The target is uS8, a protein of the small ribosomal subunit, here from a bacterium of the Parcubacteria group. Its binding site spans helices, strands and loops, and mixes hydrophobic with charged side chains. The binder is an antibody Fv, examined as a ranked series of variants.

Target sequence: MDPIADMIVRIKNASDSKKKSVVFPHSKLKLTIADVLMKEGFIKSFSKKGKKLIKFIEVELIHTDGVPRIHGVERVSKSSKRIYQKSKDIRKVKSGMGALVLSTPKGIMTDKQARIENVGGEALFKVW

Starting Fv sequence: VH: QVQLQESGPGLVKPSETLSLTCTVSGFPVGLLIVHWVRQAPGKGLEWLGVIDLRENIQYNTPFTSRLTISVDTSKNQFSLKLSSVTAADTAVYYCAREWANSLAHWGQGTLVTVSS VL: EIVLTQSPDFQSVTPKEKVTITCRASQSVGDSLHWYQQKPDQSPKLLIKHASELESGIPSRFSGSGSGTDFTLTINSLEAEDAATYYCQQSRSERWTFGQGTKLEIK

Co-folded model of the target and the binder:
């Protein structure tokens, strides 16, 4: 199971179904990705839920007049073929209307932030 | 930056299980890709396996039945267990962080000797 | 399995000279070939990644070349501190492999 693909597909499906929120199992990676998505305006908020041993992340979704903020997602890097990009090779997603989320030496960030920080990393997924 | 520190028992008896930890400081283990590599005395480097960001684990083929790699995010540690050890498993064991398909940061290594 | 064969296994070298170490892969690895230096009682240290990319902080006297199956590490004016064992490593396949190593000693 690819937990990144699972997370972004769950968010996309819930968003398409016009749900107000979606819940999935917690991990540090997923929590960090949720924070990046919130800061970039793709989700409204997120919070950690559950007991000490069994934890979840709840993500609040954004809809404006019934139209979801998230229009699409695309997995990039996979365990069987990890995709690394140098800072200079990182390109805009949907002409700047979307984001590429990367795992870099400085943490999880978007293509915009990676260019500012002059770092490359593993291209995890696109969102728009 | 990220620091990796291996620790283990030093001595393990034949047929028992070798258990090692790789303690990470300066960065969350949930955001790292870590490999295990060993080096028998006087011999070269031998790749053992990897655990990636997705917690997908790949083992070197000869070790698939004996080797377990795992991560504990609450302790910020990676772990390696090798069962049914023999003298041939005597080696210095390293954990190393992957960047761009290469091993950029290595721990200092820990020697494990398999002897009666 | 992709086997990496280094040449030579051992070389006694003179300071200031140019040193060349080769690595041959049993099948093409593209540019997914990396070089490490290991000094006695130390961990390996990444020198060259992706055949020819010098790692940050590594002296410019080190260089790498090649693609496919034949790769070369060059030291363009050997210094005493370069006495070490050198390994190539491929990351093309899911099963990573190292060459057997090349030991350089100063005459």
């Amino acid at each position: 199971m690819d937990p990144i693909a699972d997370m972004i597909v769950r968010i996309k499906n819930a968003s398409d179904s016009k749900k107000k929120s979606v819940v999935f199992p917690h991990s540090k990676l997923k929590l960090t990705i949720a924070d990046v998505l919130m800061k970039e305006g793709f989700i409204k908020s997120f919070s950690k839920k559950g007991k000490k041993l069994i934890k979840f992340i709840e993500v609040e979704l954004i809809h404006t007049d019934g139209v979801p903020r998230i229009h699409g997602v695309e997995r990039v890097s996979k365990s069987s073929k990890r995709i690394y990009q140098k800072s200079k090779d990182i390109r805009k997603v949907k002409s700047g209307m979307g984001a590429l989320v990367l795992s870099t030496p400085k943490g999880i960030m978007t293509d915009k932030q990676a260019r500012i920080e002059n770092v490359g990393g593993e291209a995890l997924f696109k969102v728009w | 930056q990220v620091q990796l520190q291996e620790s283990g028992p030093g001595l393990v008896k034949p047929s028992e299980t070798l258990s090692l930890t790789c303690t990470v400081s300066g960065f969350p283990v949930g955001l790292l890709i870590v490999h295990w590599v060993r080096q028998a005395p006087g011999k070269g480097l031998e790749w053992l396996g990897v655990i990636d960001l997705r917690e997908n684990i790949q083992y070197n083929t000869p070790f698939t039945s004996r080797l377990t790699i795992s991560v504990d995010t609450s302790k910020n540690q990676f772990s390696l267990k090798l069962s049914s050890v023999t003298a041939a498993d005597t080696a210095v064991y390293y954990c190393a962080r992957e960047w761009a398909n290469s091993l950029a940061h290595w721990g200092q290594g820990t020697l494990v000797t398999v002897s009666s | 399995e992709i086997v990496l064969t280094q040449s030579p296994d051992f070389q006694s070298v003179t300071p200031k000279e140019k040193v060349t170490i080769t690595c041959r892969a049993s099948q093409s690895v593209g540019d997914s070939l990396h070089w490490y230096q290991q000094k006695p009682d130390q961990s390996p240290k990444l020198l060259i990644k992706h055949a020819s990319e010098l790692e940050s902080g590594i002296p410019s006297r080190f260089s790498g070349s090649g693609s496919g199956t034949d790769f070369t590490l060059t030291i363009n004016s050997l210094e005493a501190e370069d006495a070490a064992t050198y390994y190539c490593q491929q990351s093309r396949s899911e099963r990573w492999t190292f060459g057997q190593g090349t030991k350089l000693e100063i005459k």

Residues are numbered sequentially along each chain, not by an antibody convention. The target site includes P3, I4, K28 and L29 in helices, Y84, I108 and E122 in strands, and D2, S79, R82, K86 and P105 in loops. Each step mutates the baseline, the best design so far, and is compared with it. All structures and outcomes here are computed, not measured.

## Step 1: heavy-chain R54F

R54F is predicted to make binding much weaker. In CDR-H2, the arginine forms salt bridges with target D2 and E122, hydrogen-bonds to the S77 backbone, and lies against P3, I4 and K78. The variant has no reliable modelled pose, plausibly because phenylalanine supplies neither charge nor side-chain hydrogen bonds. The starting design remains the baseline.

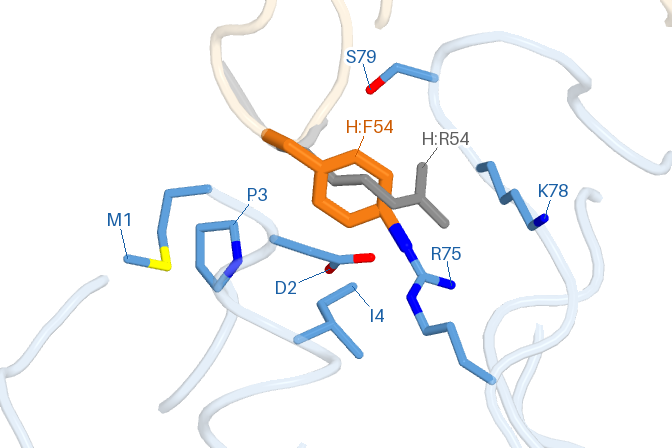
Heavy-chain R54F, with the old side chain in gray, the new one in orange, and target residues including D2, I4 and K78 in blue. Here and below, any dashes link polar atoms that lie close in one sampled model; the description keeps to bonds found in a majority of the models.

## Step 2: heavy-chain L31I

The computed verdict on L31I is that it strongly destabilizes binding. This CDR-H1 leucine rests on target L29 and I108, whereas the variant cannot be placed with confidence. Isoleucine is similarly hydrophobic but branches nearer the backbone, which suggests that shape matters here.

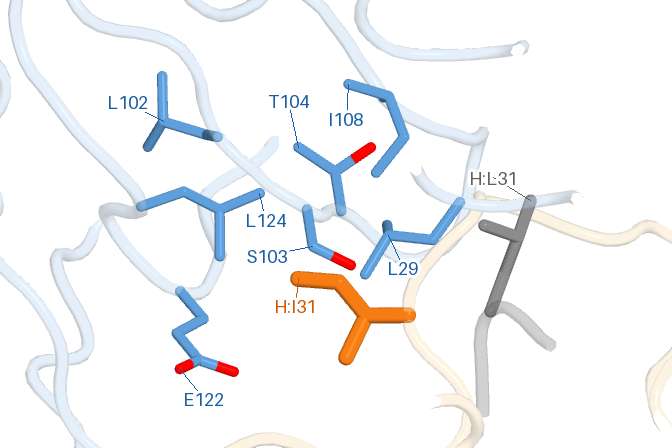
Heavy-chain L31I, laid onto the baseline pose beside target L29 and I108.

## Step 3: heavy-chain L53K

L53K pushes predicted binding sharply downward. The CDR-H2 leucine only grazes target L29, S103, E122 and L124, and the variant's placement is uncertain, so contacts explain little. Lysine may be costly to bury in these partly hydrophobic surroundings, even with E122 nearby.

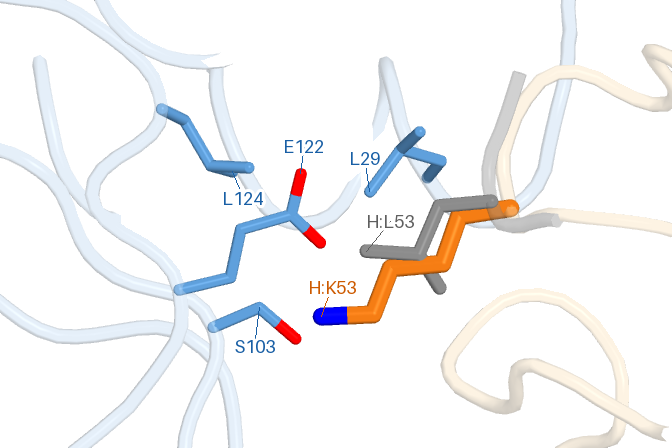
Heavy-chain L53K, laid onto the baseline pose near target L29, E122 and L124.

## Step 4: light-chain E53Q

E53Q makes modelled binding much weaker. The CDR-L2 glutamate forms a salt bridge with target K86. Glutamine, similar in size but neutral, yields no dependable complex, pointing to charge as the useful property.

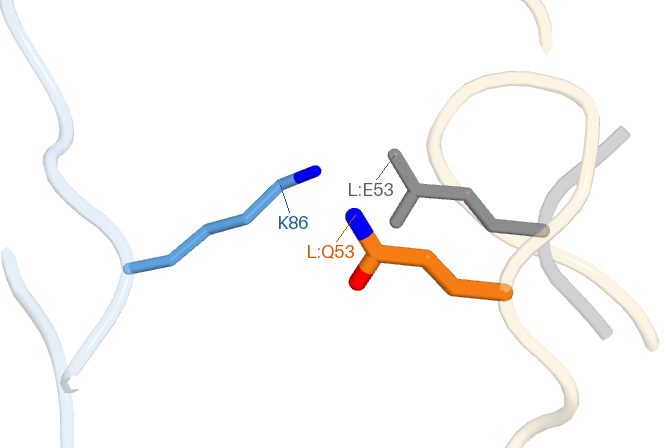
Light-chain E53Q beside target K86.

## Step 5: heavy-chain N56D

N56D is predicted to destabilize binding, though less severely than the preceding mutations. The CDR-H2 asparagine sits against target S79, while the variant's contacts are unresolved. The added negative charge may be unwelcome near target D2.

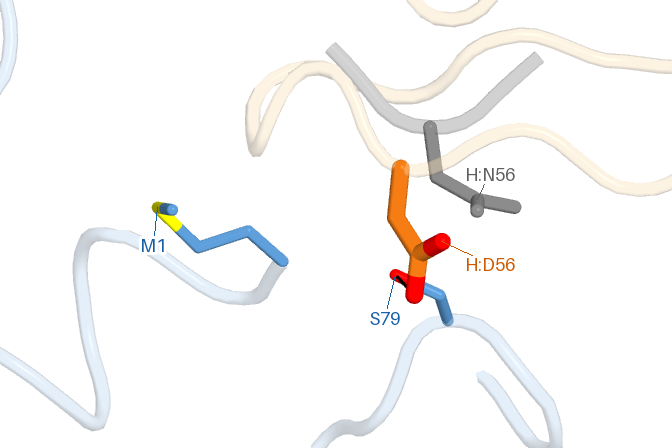
Heavy-chain N56D with target M1 and S79.

## Step 6: heavy-chain R54E and N56R

Together, R54E and N56R drive predicted binding far downward, leaving no trustworthy pose. Glutamate would probably repel target D2 and E122, the partners of the original arginine. A new arginine in place of the asparagine beside target S79 does not compensate, although its own effect is not isolated.

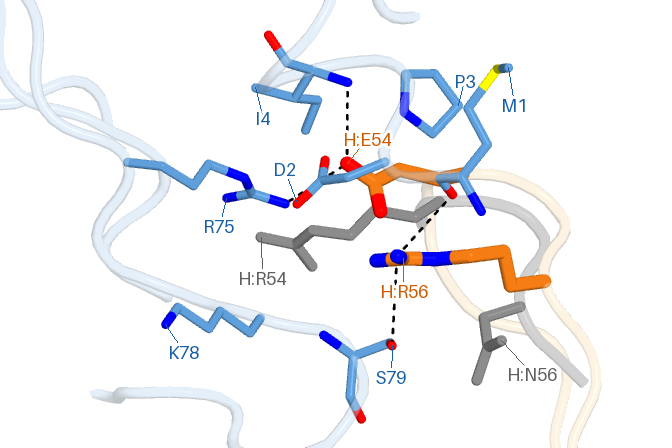
Heavy-chain R54E and N56R near target M1, D2 and S79.

## Step 7: heavy-chain L31N

L31N is expected to make binding much weaker. A polar amide replaces the leucine that meets target L29 and I108, and no clear binding mode emerges. Asparagine probably matches neither the shape nor the hydrophobicity of this patch.

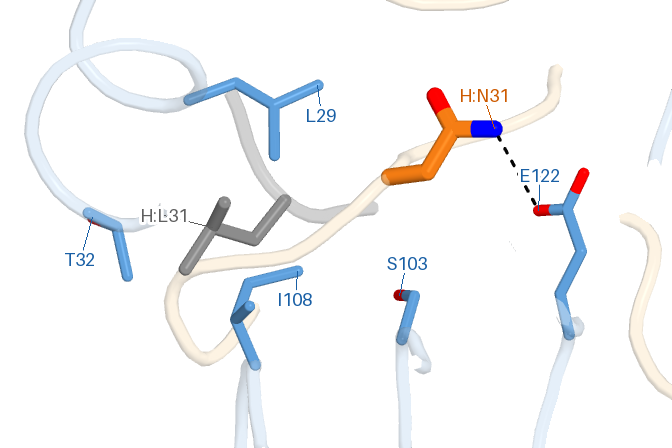
Heavy-chain L31N with target L29, T32 and I108.

## Step 8: heavy-chain R97Q

For R97Q, the prediction is strong destabilization of binding. This arginine at the base of CDR-H3 only brushes target T104 and P105, which does not explain why the variant lacks a credible pose. It may support the loop's conformation.

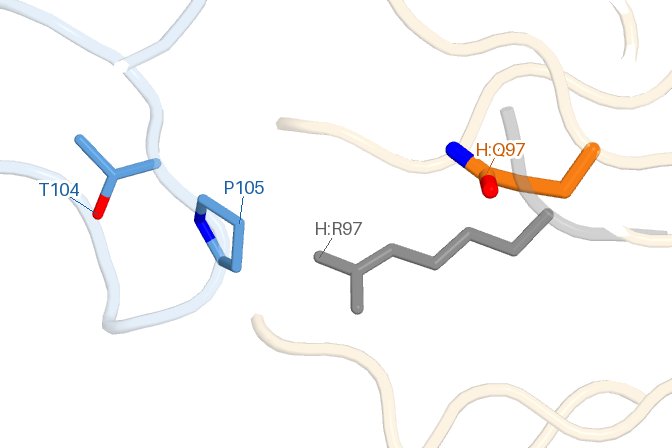
Heavy-chain R97Q near target T104 and P105.

## Step 9: heavy-chain L53F

L53F sends computed binding steeply downward. Leucine's light contact with target L29, S103, E122 and L124 gives way to an undefined interface. Since both lysine and phenylalanine fare poorly, the space may admit only a compact side chain.

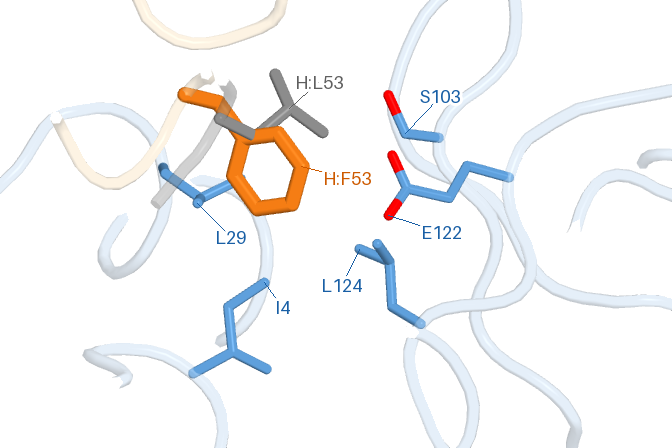
Heavy-chain L53F, laid onto the baseline pose near target I4, L29 and L124.

## Step 10: heavy-chain W99L

W99L makes predicted binding much weaker. The CDR-H3 tryptophan lies against target P105, and the leucine variant finds no convincing placement. Proline rings pair well with aromatic faces, which a smaller aliphatic side chain probably cannot imitate.

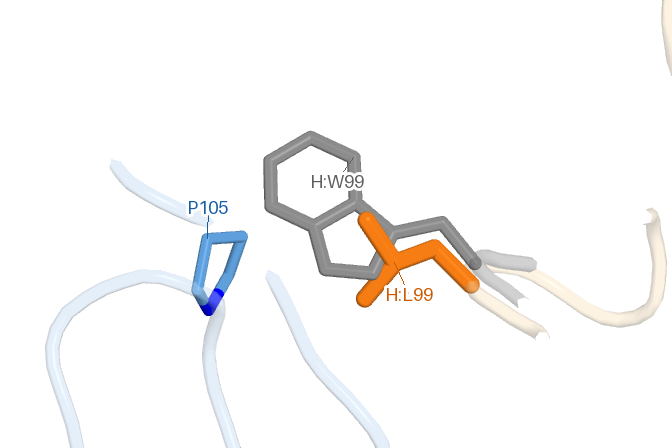
Heavy-chain W99L beside target P105.

## Step 11: heavy-chain R54L

R54L is modelled as strongly destabilizing for binding, with the bound arrangement left uncertain. Leucine could in principle meet target P3 and I4, but it cannot reproduce arginine's salt bridges to D2 and E122.

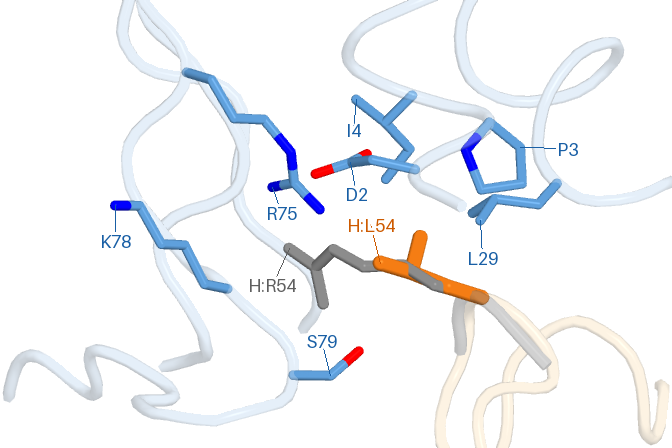
Heavy-chain R54L with target D2, P3 and I4.

## Step 12: heavy-chain R54Y

R54Y pushes expected binding far downward and gives no reliable pose. Tyrosine can donate a hydrogen bond, as arginine does to the target S77 backbone, but it is uncharged. Every replacement tried is thus consistent with a need for positive charge beside target D2 and E122.

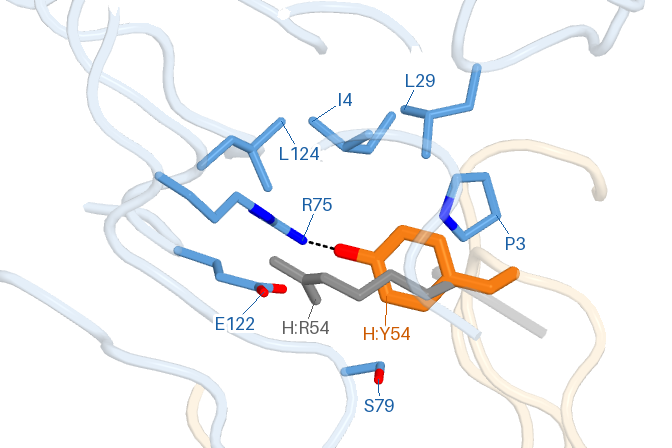
Heavy-chain R54Y with target P3, I4 and E122.

## Step 13: heavy-chain L31P

L31P is predicted to make binding much weaker, so the starting design is still the baseline. Proline lacks leucine's reach toward target L29 and I108 and may distort CDR-H1, though the variant's pose is too uncertain to confirm this.

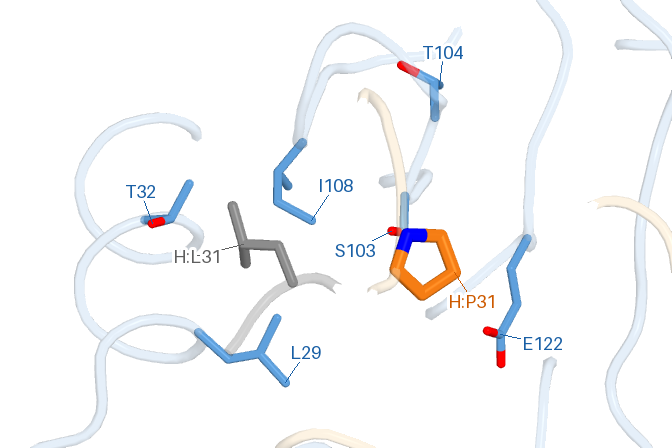
Heavy-chain L31P, laid onto the baseline pose near target L29 and I108.

## Step 14: heavy-chain G30F

The computed verdict on G30F is that it strongly stabilizes binding. Glycine in CDR-H1 scarcely reaches target L29, whereas phenylalanine packs against both K28 and L29. Heavy-chain L31 loses its contact with L29, but the ring probably more than repays this by covering the target leucine and the aliphatic stem of the lysine. F30 enters the baseline.

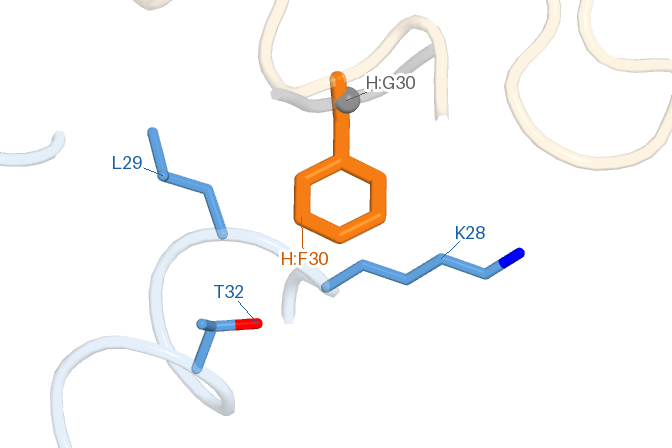
Heavy-chain G30F with target K28, L29 and T32.

## Step 15: heavy-chain R54F and N101G

R54F with N101G pushes predicted binding far below the new baseline, and neither is kept. The pair removes the arginine that bridges target D2 and E122 and the CDR-H3 asparagine that touches Y84, leaving no well-defined complex. R54F alone is already damaging in step 1, so the effect of N101G remains unknown.

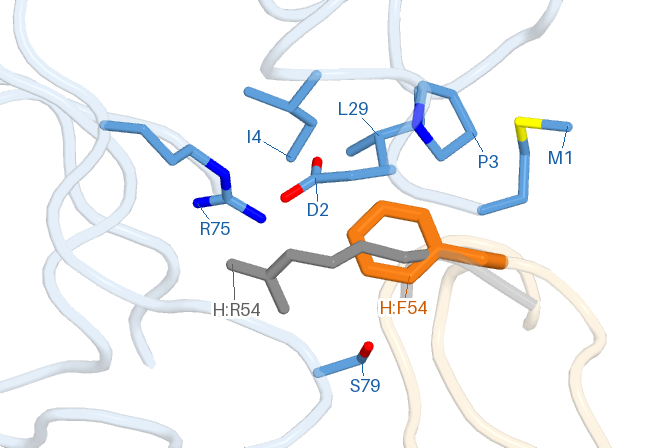
Heavy-chain R54F near target D2, P3 and I4.

## Step 16: heavy-chain I33T and A100M

I33T and A100M together make modelled binding stronger. In CDR-H1, threonine keeps isoleucine's contact with target R82. In CDR-H3, alanine hardly meets target Y84, while the longer, flexible methionine lies against Y84 and K86.

Elsewhere, heavy-chain D52 gains packing against target S79, and heavy-chain R54 adds packing and a hydrogen bond with target S77. Methionine's reach is a plausible explanation, but neither mutation is tested alone. Both are carried forward.

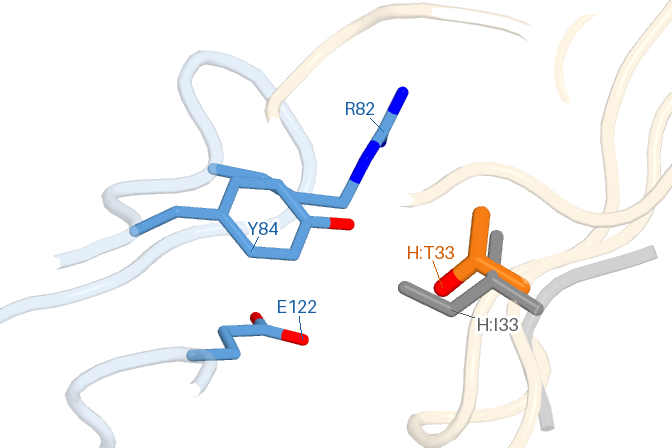
Heavy-chain I33T with target R82, Y84 and E122.

## Step 17: heavy-chain N56L

N56L is predicted to stabilize binding and joins the baseline. Leucine keeps asparagine's contact with target S79 and extends to M1 and D2, while heavy-chain Q58 gains a hydrogen bond to the S79 backbone. Set beside N56D, this suggests that the position suits nonpolar packing better than negative charge.

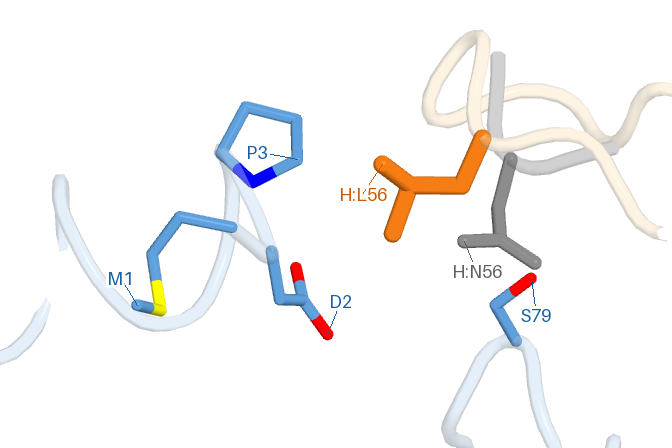
Heavy-chain N56L with target M1, D2 and S79.

## The resulting design

The best design carries heavy-chain G30F, I33T, N56L and A100M. Its predicted binding is far stronger than that of the start, and its interface is modelled with confidence.

Final Fv sequence: VH: QVQLQESGPGLVKPSETLSLTCTVSGFPVFLLTVHWVRQAPGKGLEWLGVIDLRELIQYNTPFTSRLTISVDTSKNQFSLKLSSVTAADTAVYYCAREWMNSLAHWGQGTLVTVSS VL: EIVLTQSPDFQSVTPKEKVTITCRASQSVGDSLHWYQQKPDQSPKLLIKHASELESGIPSRFSGSGSGTDFTLTINSLEAEDAATYYCQQSRSERWTFGQGTKLEIK

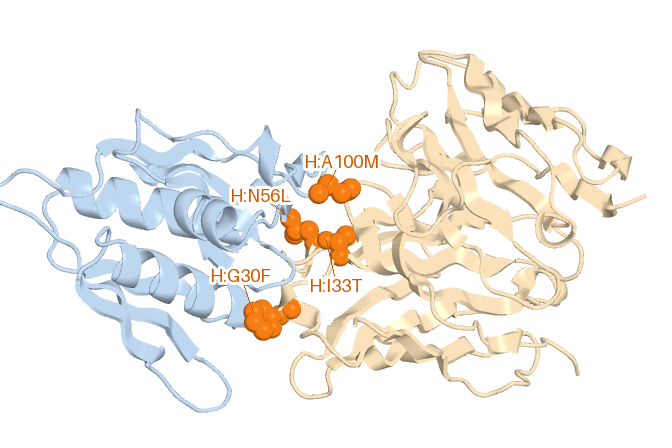
The final complex, with the target in pale blue, the binder in pale orange, and side chains that differ from the start as orange spheres.

Against uS8, the predictions favor matched charges: arginine at heavy-chain 54 for target D2 and E122, and glutamate at light-chain 53 for target K86. Heavy-chain E98 also pairs with target R82, although no step tests it.

Around these charges, they favor well-fitted hydrophobic side chains. Heavy-chain F30 covers target K28 and L29, W99 meets target P105, and leucines at heavy-chain 31, 53 and 56 meet target I108, L29 and the N-terminus, respectively. Heavy-chain T33 and M100 are favored as a pair, and R97 is worth retaining despite its slight contact.

The predictions disfavor removing the charge at heavy-chain 54 or light-chain 53, placing an acid at heavy-chain 56, and shrinking heavy-chain W99 to leucine. They also argue against treating hydrophobic residues as interchangeable, since heavy-chain 31 and 53 prefer leucine to every alternative tried.